The target was a DNA-binding Lrp family transcriptional regulator from Pseudomonadota.

Target sequence: MEETGVIQGYTATLDRRQVGLGVLAFIRVKIDSHSEAEAEKFSHDVLKLSEVVACYSIAGDADFLLQVVAADLDSYADFAMAVVRRLPRIKEMQTTFVLKEIKAFKGFPLDVEQR

Starting minibinder sequence: NSAVEAVEAYIEELAESTSDPDQRELYRLILESLRDEKKSAKDEEDQARLARKILFLLALTNGFKFN

Here is the predicted structure of the unmutated complex.
Amino acid sequence: MEETGVIQGYTATLDRRQVGLGVLAFIRVKIDSHSEAEAEKFSHDVLKLSEVVACYSIAGDADFLLQVVAADLDSYADFAMAVVRRLPRIKEMQTTFVLKEIKAFKGFPLDVEQR
Amino acid sequence: NSAVEAVEAYIEELAESTSDPDQRELYRLILESLRDEKKSAKDEEDQARLARKILFLLALTNGFKFN
């Protein structure tokens, strides 16, 4: 399993509230980019942001979807302002705060019906 | 009439006027954060910074465009 790359590593699943991360949010970002190189630079810079626990290139009106954690709303605002300053060519940005986690991600299933 | 008090009143009005219970809960959470941080604001500069920060959060929830 590890030699085939199916298992890419090991981690513990943490309760984010018990570790002091009271805010979970998603950010939709549209960049003013007309080249693959500019999109790759955005992606590379996002990898440096510890508050971003996931980042996806998405279809539709926005270019990227970021999953972000922060201690509180004040810390989140500071992070979002830093994103605007550090990441070039952001054209639009929208935050959606999570009010309740109905079903939290706990890893990929092994025996779910495919398709 | 400080900038923080003006922003607080604005968010109170948004919370009272919305019919969406999830949106109302979000406004209440933002108000709680503002009121908590207001207790720690030492002077007018701190209060102005807090007001701008909260207005930025509100703008982000509606979608913020940069030019």

Every structure and outcome described here was predicted by a model, and none was measured by experiment.

The first mutant carried two substitutions, L to R at position 29 and F to Y at position 64, and their predicted effect was favorable for binding. In the binder's second helix, L29 had only grazed target L73 and L99, whereas R29 lay against L99 and hydrogen-bonded to its backbone. Arginine can do both because its long aliphatic stem ends in hydrogen-bond donors. In the binder's C-terminal loop, Y64 kept the main-chain hydrogen bond that F64 had made with target M93. The new contacts belonged to R29, but neither substitution was tested alone. Both were carried forward in the new parent.

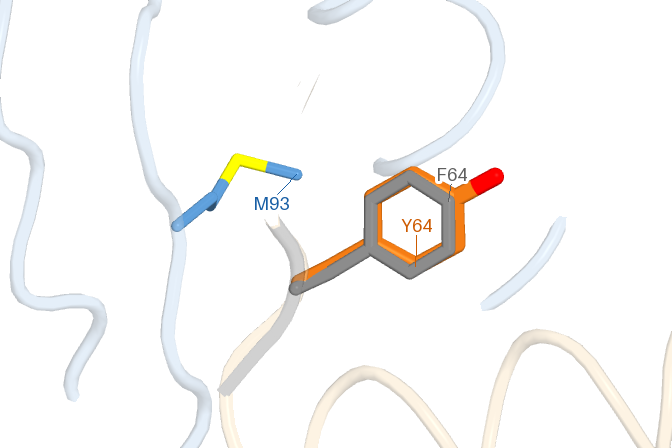
F to Y at binder position 64 beside target M93, with the old side chain gray, the new one orange and the target blue. Only one of the repeated predictions is pictured each time, with dashes for its possible hydrogen bonds; some don't hold up in repeat predictions, and the text doesn't count them.

Next came L to E at position 60, and predicted affinity was greatly diminished versus the parent. L60, in the binder's third helix, had rested against target M93 and shared a main-chain hydrogen bond with target T95. The mutant could not be placed reliably on the target, probably because a carboxylate is costly to strip of water beside a nonpolar side chain. The parent was kept.

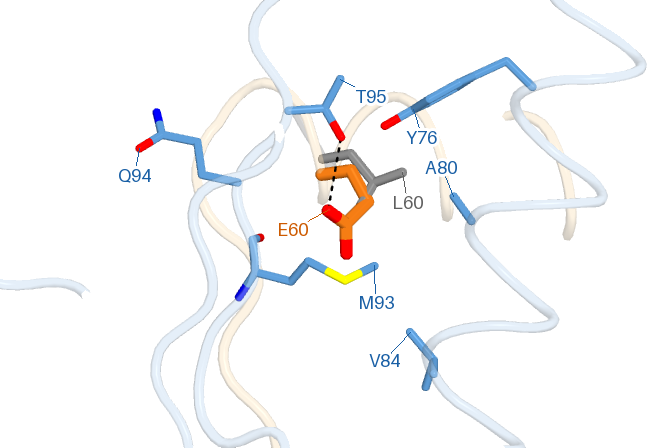
L to E at binder position 60, with target Y76, A80, V84, M93, Q94 and T95.

Changing L to K at position 57 left a far weaker predicted binder. In the parent, this third-helix leucine sat against target L73, Y76 and F97, a cluster of aliphatic and aromatic side chains. No dependable bound structure emerged with lysine, whose charged tip was presumably a poor match for that hydrophobic surface. L57 stayed.

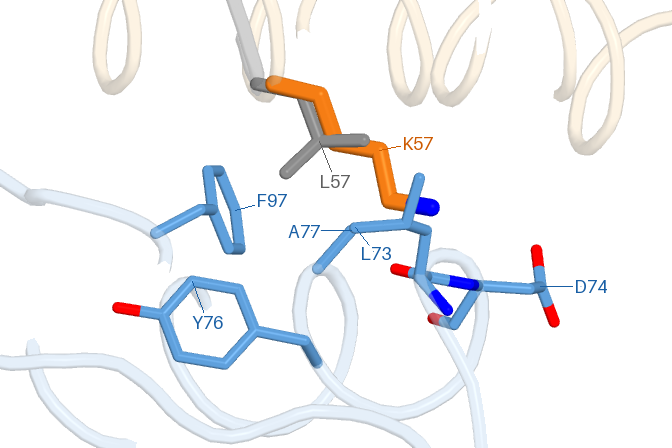
L to K at binder position 57, overlaid on the parent's pose, with target L73, D74, Y76, A77 and F97.

The mutant with E to D at position 25 lost much of its predicted affinity. E25, in the binder's second helix, had made only glancing contact with target L99, yet shortening it by one methylene group left the binding mode uncertain. The contacts did not explain so large a loss. Aspartate's lower helix propensity may have contributed, and the parent kept its glutamate.

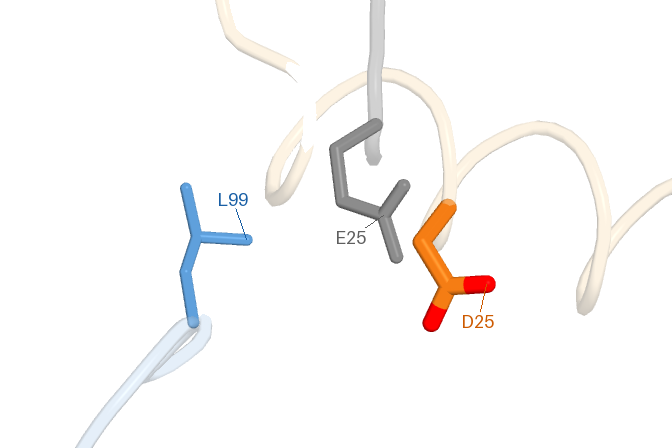
E to D at binder position 25, with target L99.

Following L to V at position 60 and G to W at position 63, predicted affinity decreased sharply relative to the parent. Binder L60 had leaned on target M93, while G63, in the loop, had just brushed target M93 and Q94. The mutant had no trustworthy docked arrangement. Valine is shorter than leucine and less suited to a helix, and tryptophan adds bulk while removing glycine's backbone freedom. Either could have been responsible, and both were discarded.

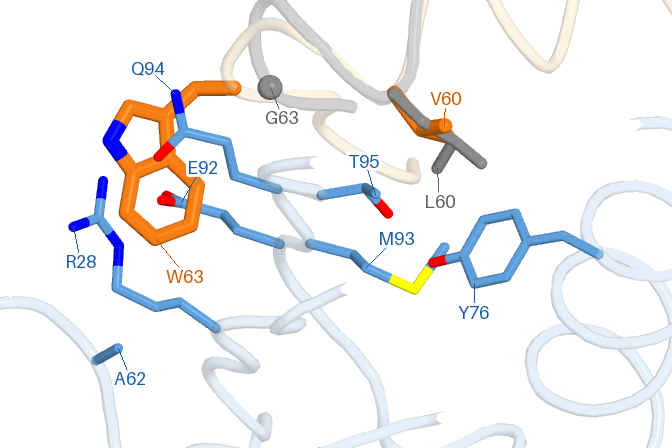
L to V at binder position 60 and G to W at position 63, with target residues including Y76, M93, Q94 and T95.

For L to R at position 57 together with L to F at position 60, the computed effect was strongly unfavorable for binding. Between them, the two binder leucines had covered target L73, Y76, F97 and M93, and without them the complex could not be modelled with confidence. A charge at 57 and a rigid ring at 60 might each have disturbed this nonpolar fit, but their effects could not be separated. The parent was unchanged.

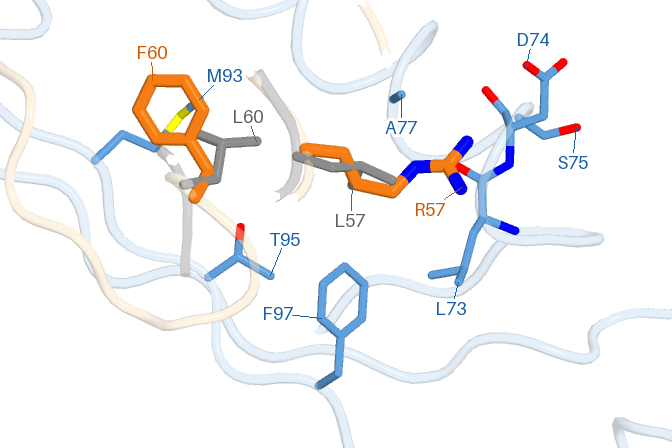
L to R at binder position 57 and L to F at position 60, overlaid on the parent's pose, with target residues including L73, A77, M93 and F97.

With E to K at position 37, predicted affinity improved over the parent. E37, in the binder's second helix, had pressed against target D74, holding two negative charges close together. K37 still lay against D74 but formed a salt bridge with it. The gain most likely came from turning a repulsion into an attraction, and this mutant became the parent.

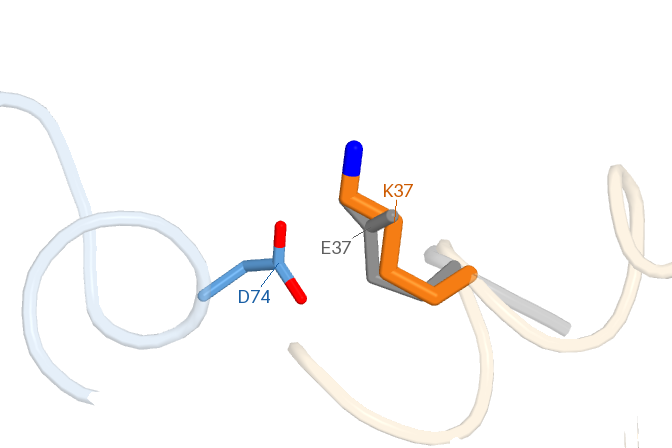
E to K at binder position 37, with target D74.

Changing F to G at position 56 produced a much weaker binder in the prediction. The ring of F56 had extended from the binder's third helix onto target A80 and M81, and no reliable complex was obtained once it was gone. Glycine has no side chain to cover those nonpolar residues and also tends to loosen a helix, so both packing and stability may have suffered. F56 was retained.

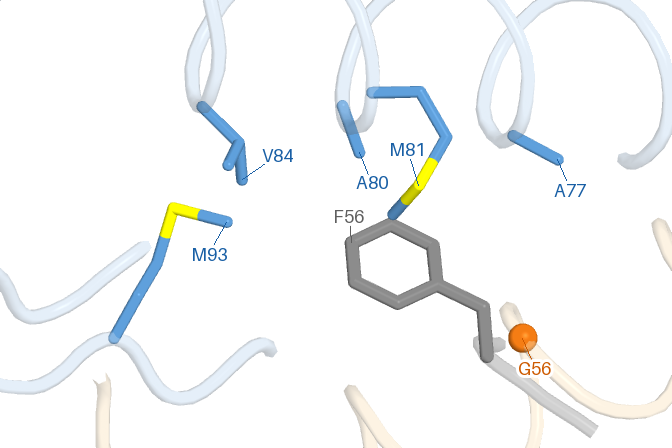
F to G at binder position 56, with target A77, A80, M81, V84 and M93.

The mutant with F to W at position 66 roughly kept its predicted affinity. In the binder's loop, F66 had contacted target V84, I90, K91, E92 and M93. W66 no longer packed against K91, but it preserved the other contacts and the main-chain hydrogen bond to K91. The site apparently had room for a larger ring without rewarding it, so the parent stayed as it was.

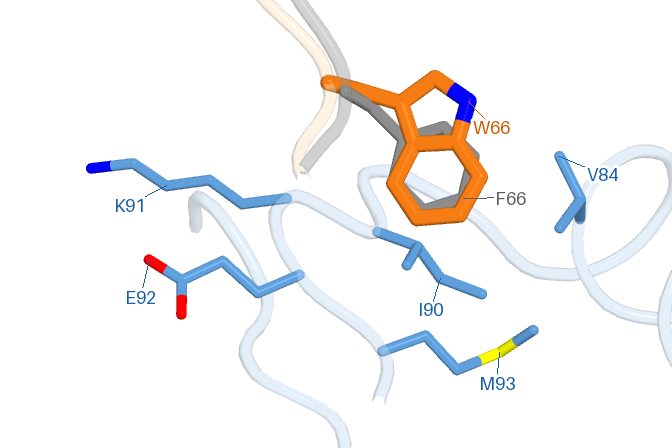
F to W at binder position 66, with target V84, I90, K91, E92 and M93.

After N to H at position 62, computed affinity was maintained at about the parent's level. This residue, at the end of the binder's third helix, only skimmed target Q94 whether it was asparagine or histidine. Exchanging polar side chains at the rim of the interface seemed to matter little, and the substitution was not adopted.

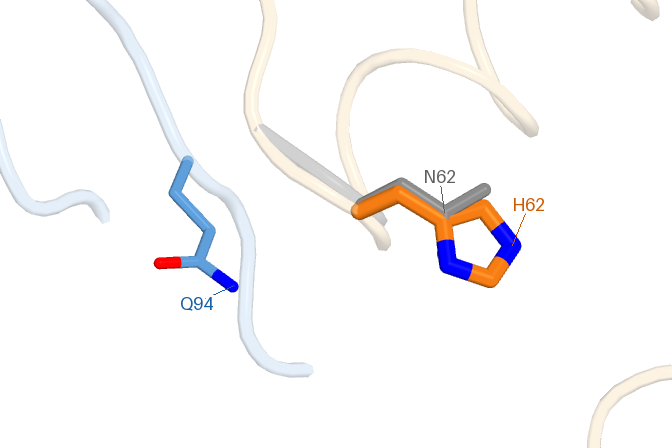
N to H at binder position 62, with target Q94.

For L to G at position 60, the predicted effect was highly unfavorable for binding. Binder G60 kept the main-chain hydrogen bond with target T95 but lost the packing against target M93. Elsewhere, binder L57 gained contact with target A77, and binder F66 lost contact with target E92. The hydrogen bond alone was evidently not enough, which suggested that leucine contributed through its nonpolar bulk, its support of the helix, or both. The parent kept L60.

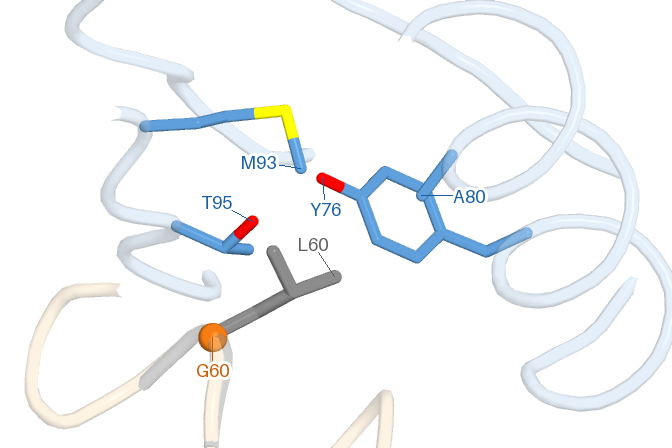
L to G at binder position 60, with target Y76, A80, M93 and T95.

The next substitution was F to P at position 66, and modelled affinity rose above that of the parent. Binder P66 still rested on target V84 and I90, but it gave up the packing against K91, E92 and M93 and the main-chain hydrogen bond with K91. Contacts along the binder's third helix also shifted: K53 now packed against target D74 and L60 against target A80, while L57 gained target A77 and lost target F97.

The losses at position 66 could not in themselves explain an improvement. Proline restricts the backbone, so it may have steadied the loop or let the helix settle more favorably than either aromatic residue had. P66 was carried forward in the new parent.

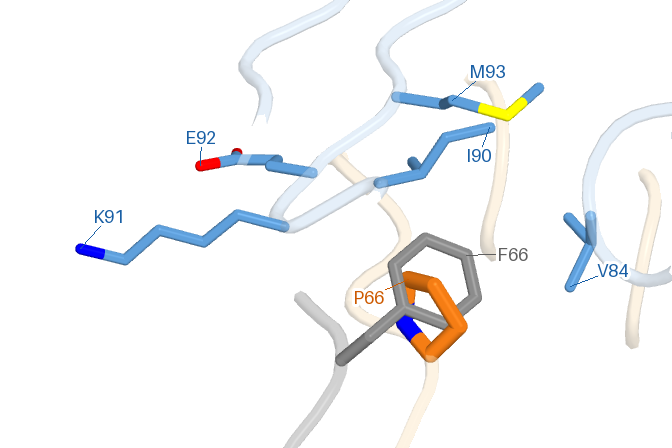
F to P at binder position 66, with target V84, I90, K91, E92 and M93.

Introducing R to Q at position 29 and L to M at position 60 left a binder predicted to be far weaker. Binder Q29 lost the hydrogen bond to the backbone of target L99 and scarcely reached L73 or L99. Binder M60 kept the main-chain bond to target T95 and lay against M93 and T95, where the parent's leucine had lain against A80. Binder F56 also gained target V84, and binder L57 gained target Y76. The added packing did not rescue the mutant, and the loss could have arisen from either substitution. Neither was kept.

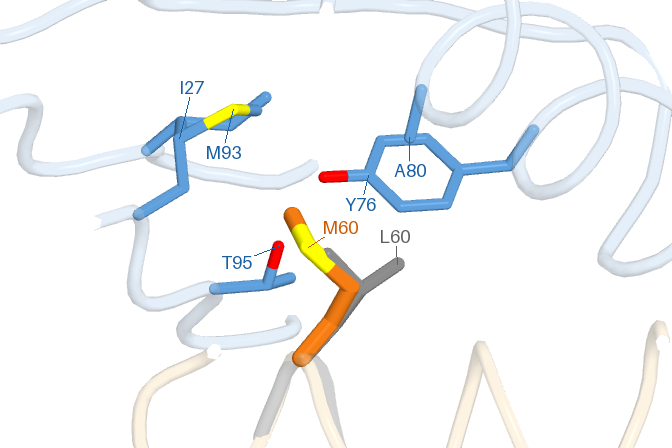
L to M at binder position 60, with target I27, Y76, A80, M93 and T95.

The mutant with N to Q at position 62 had about the same expected affinity as the parent. Glutamine carries the same amide on a longer arm, yet it too made only marginal contact with target Q94. As with histidine, the position appeared to contribute little, and N62 remained.

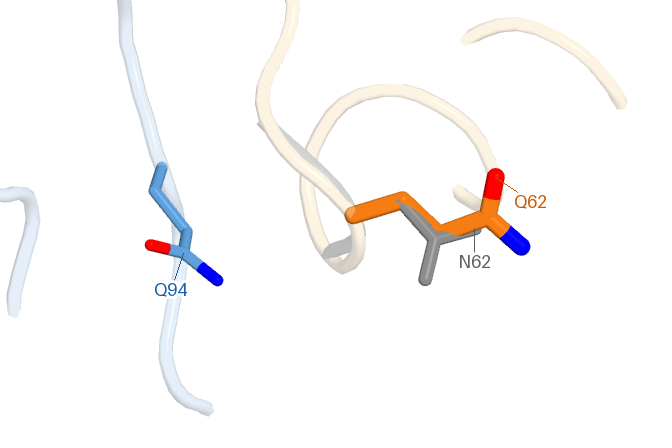
N to Q at binder position 62, with target Q94.

When L to K at position 57 was tried again, now alongside K37 and P66, predicted affinity fell steeply from the parent's level. Binder L57 had by then settled against target L73 and A77, and lysine again gave no credible bound structure. Although the leucine's partners had shifted, they were still nonpolar and probably no more hospitable to a charge. The substitution was rejected.

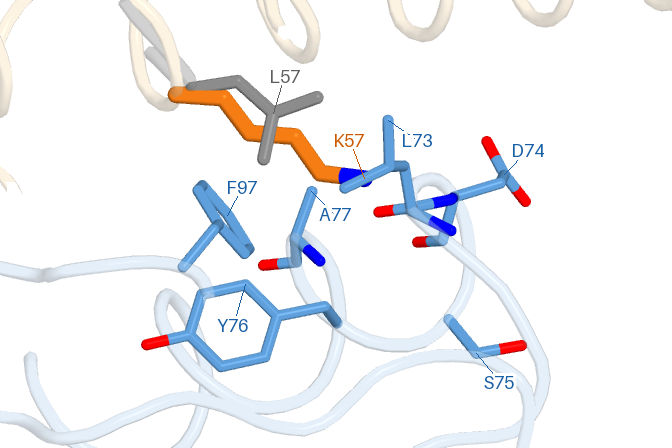
L to K at binder position 57, overlaid on the parent's pose, with target L73, D74, S75, Y76, A77 and F97.

For L to E at position 57, the modelled effect was severely unfavorable for binding. With glutamate replacing the leucine that had met target L73 and A77, the binder found no well-defined position on the target. Since both positive and negative side chains had failed here, the likely problem was the exchange of a hydrophobic group for a charge of either sign. The parent stood.

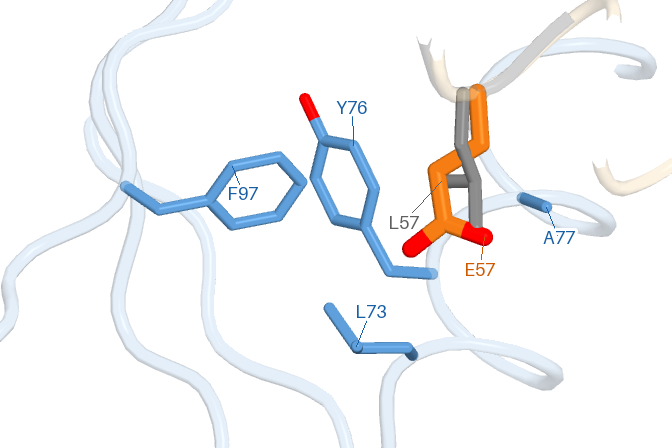
L to E at binder position 57, with target L73, Y76, A77 and F97.

With D to I at position 22, predicted affinity diminished versus the parent. D22, early in the binder's second helix, had packed against target L99. I22 hardly reached that residue, and binder E25 packed against it instead. A more hydrophobic side chain therefore did not guarantee a closer contact with leucine. Aspartate often stabilizes the first turn of a helix, which may have mattered here, and D22 was kept.

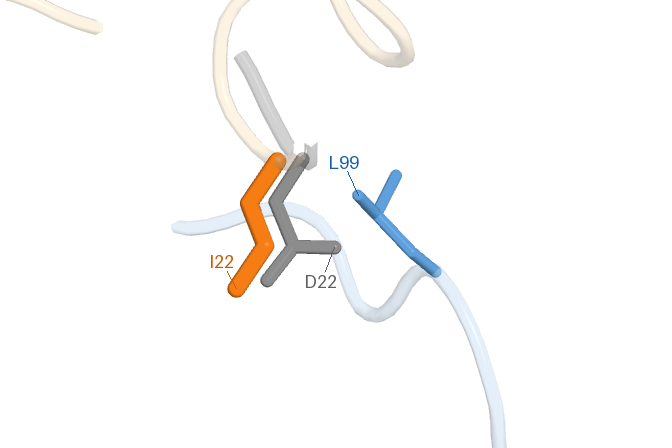
D to I at binder position 22, with target L99.

The best design overall combined L to R at position 29, E to K at position 37, F to Y at position 64 and F to P at position 66. It was predicted to bind far better than the starting design, and its interface was modelled with confidence.

Final sequence: NSAVEAVEAYIEELAESTSDPDQRELYRRILESLRDKKKSAKDEEDQARLARKILFLLALTNGYKPN

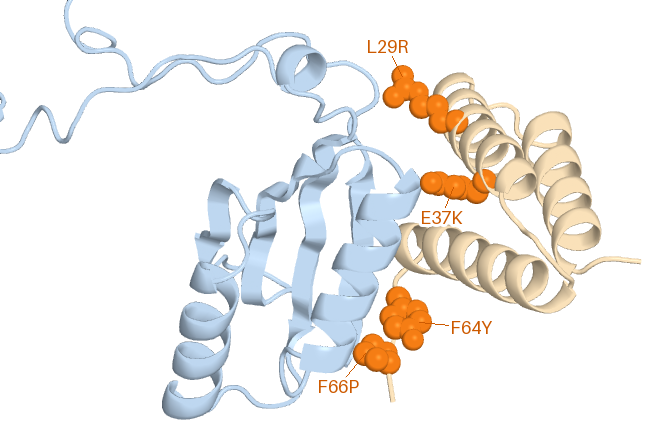
The whole final complex, with the target pale blue, the binder pale orange and the side chains that differ from the start as orange spheres.

Against this target, the predictions favored a hydrophobic face on the binder's third helix, with F56 on target A80 and M81, L57 on target L73 and A77, and L60 on target A80. Beside that face they favored positive charge, with binder K37 paired to target D74 and binder K53 to D74 and D78. Hydrogen bonds involving the backbone joined binder L60, T61 and Y64 to target strand residues T95, Q94 and M93, respectively. At the edges, the preferred binder had a compact proline at 66 against target V84 and I90, and aspartate at 22 and arginine at 29 against target L99, although R29 was only ever introduced together with Y64. Position 62 tolerated both polar replacements tried.

The predictions disfavored charge at binder position 57, glycine at 56, an acid facing target D74, aspartate at 25 and isoleucine at 22. They also argued for keeping leucine at 60, since every mutant that replaced it, alone or with another substitution, was predicted to bind far more weakly.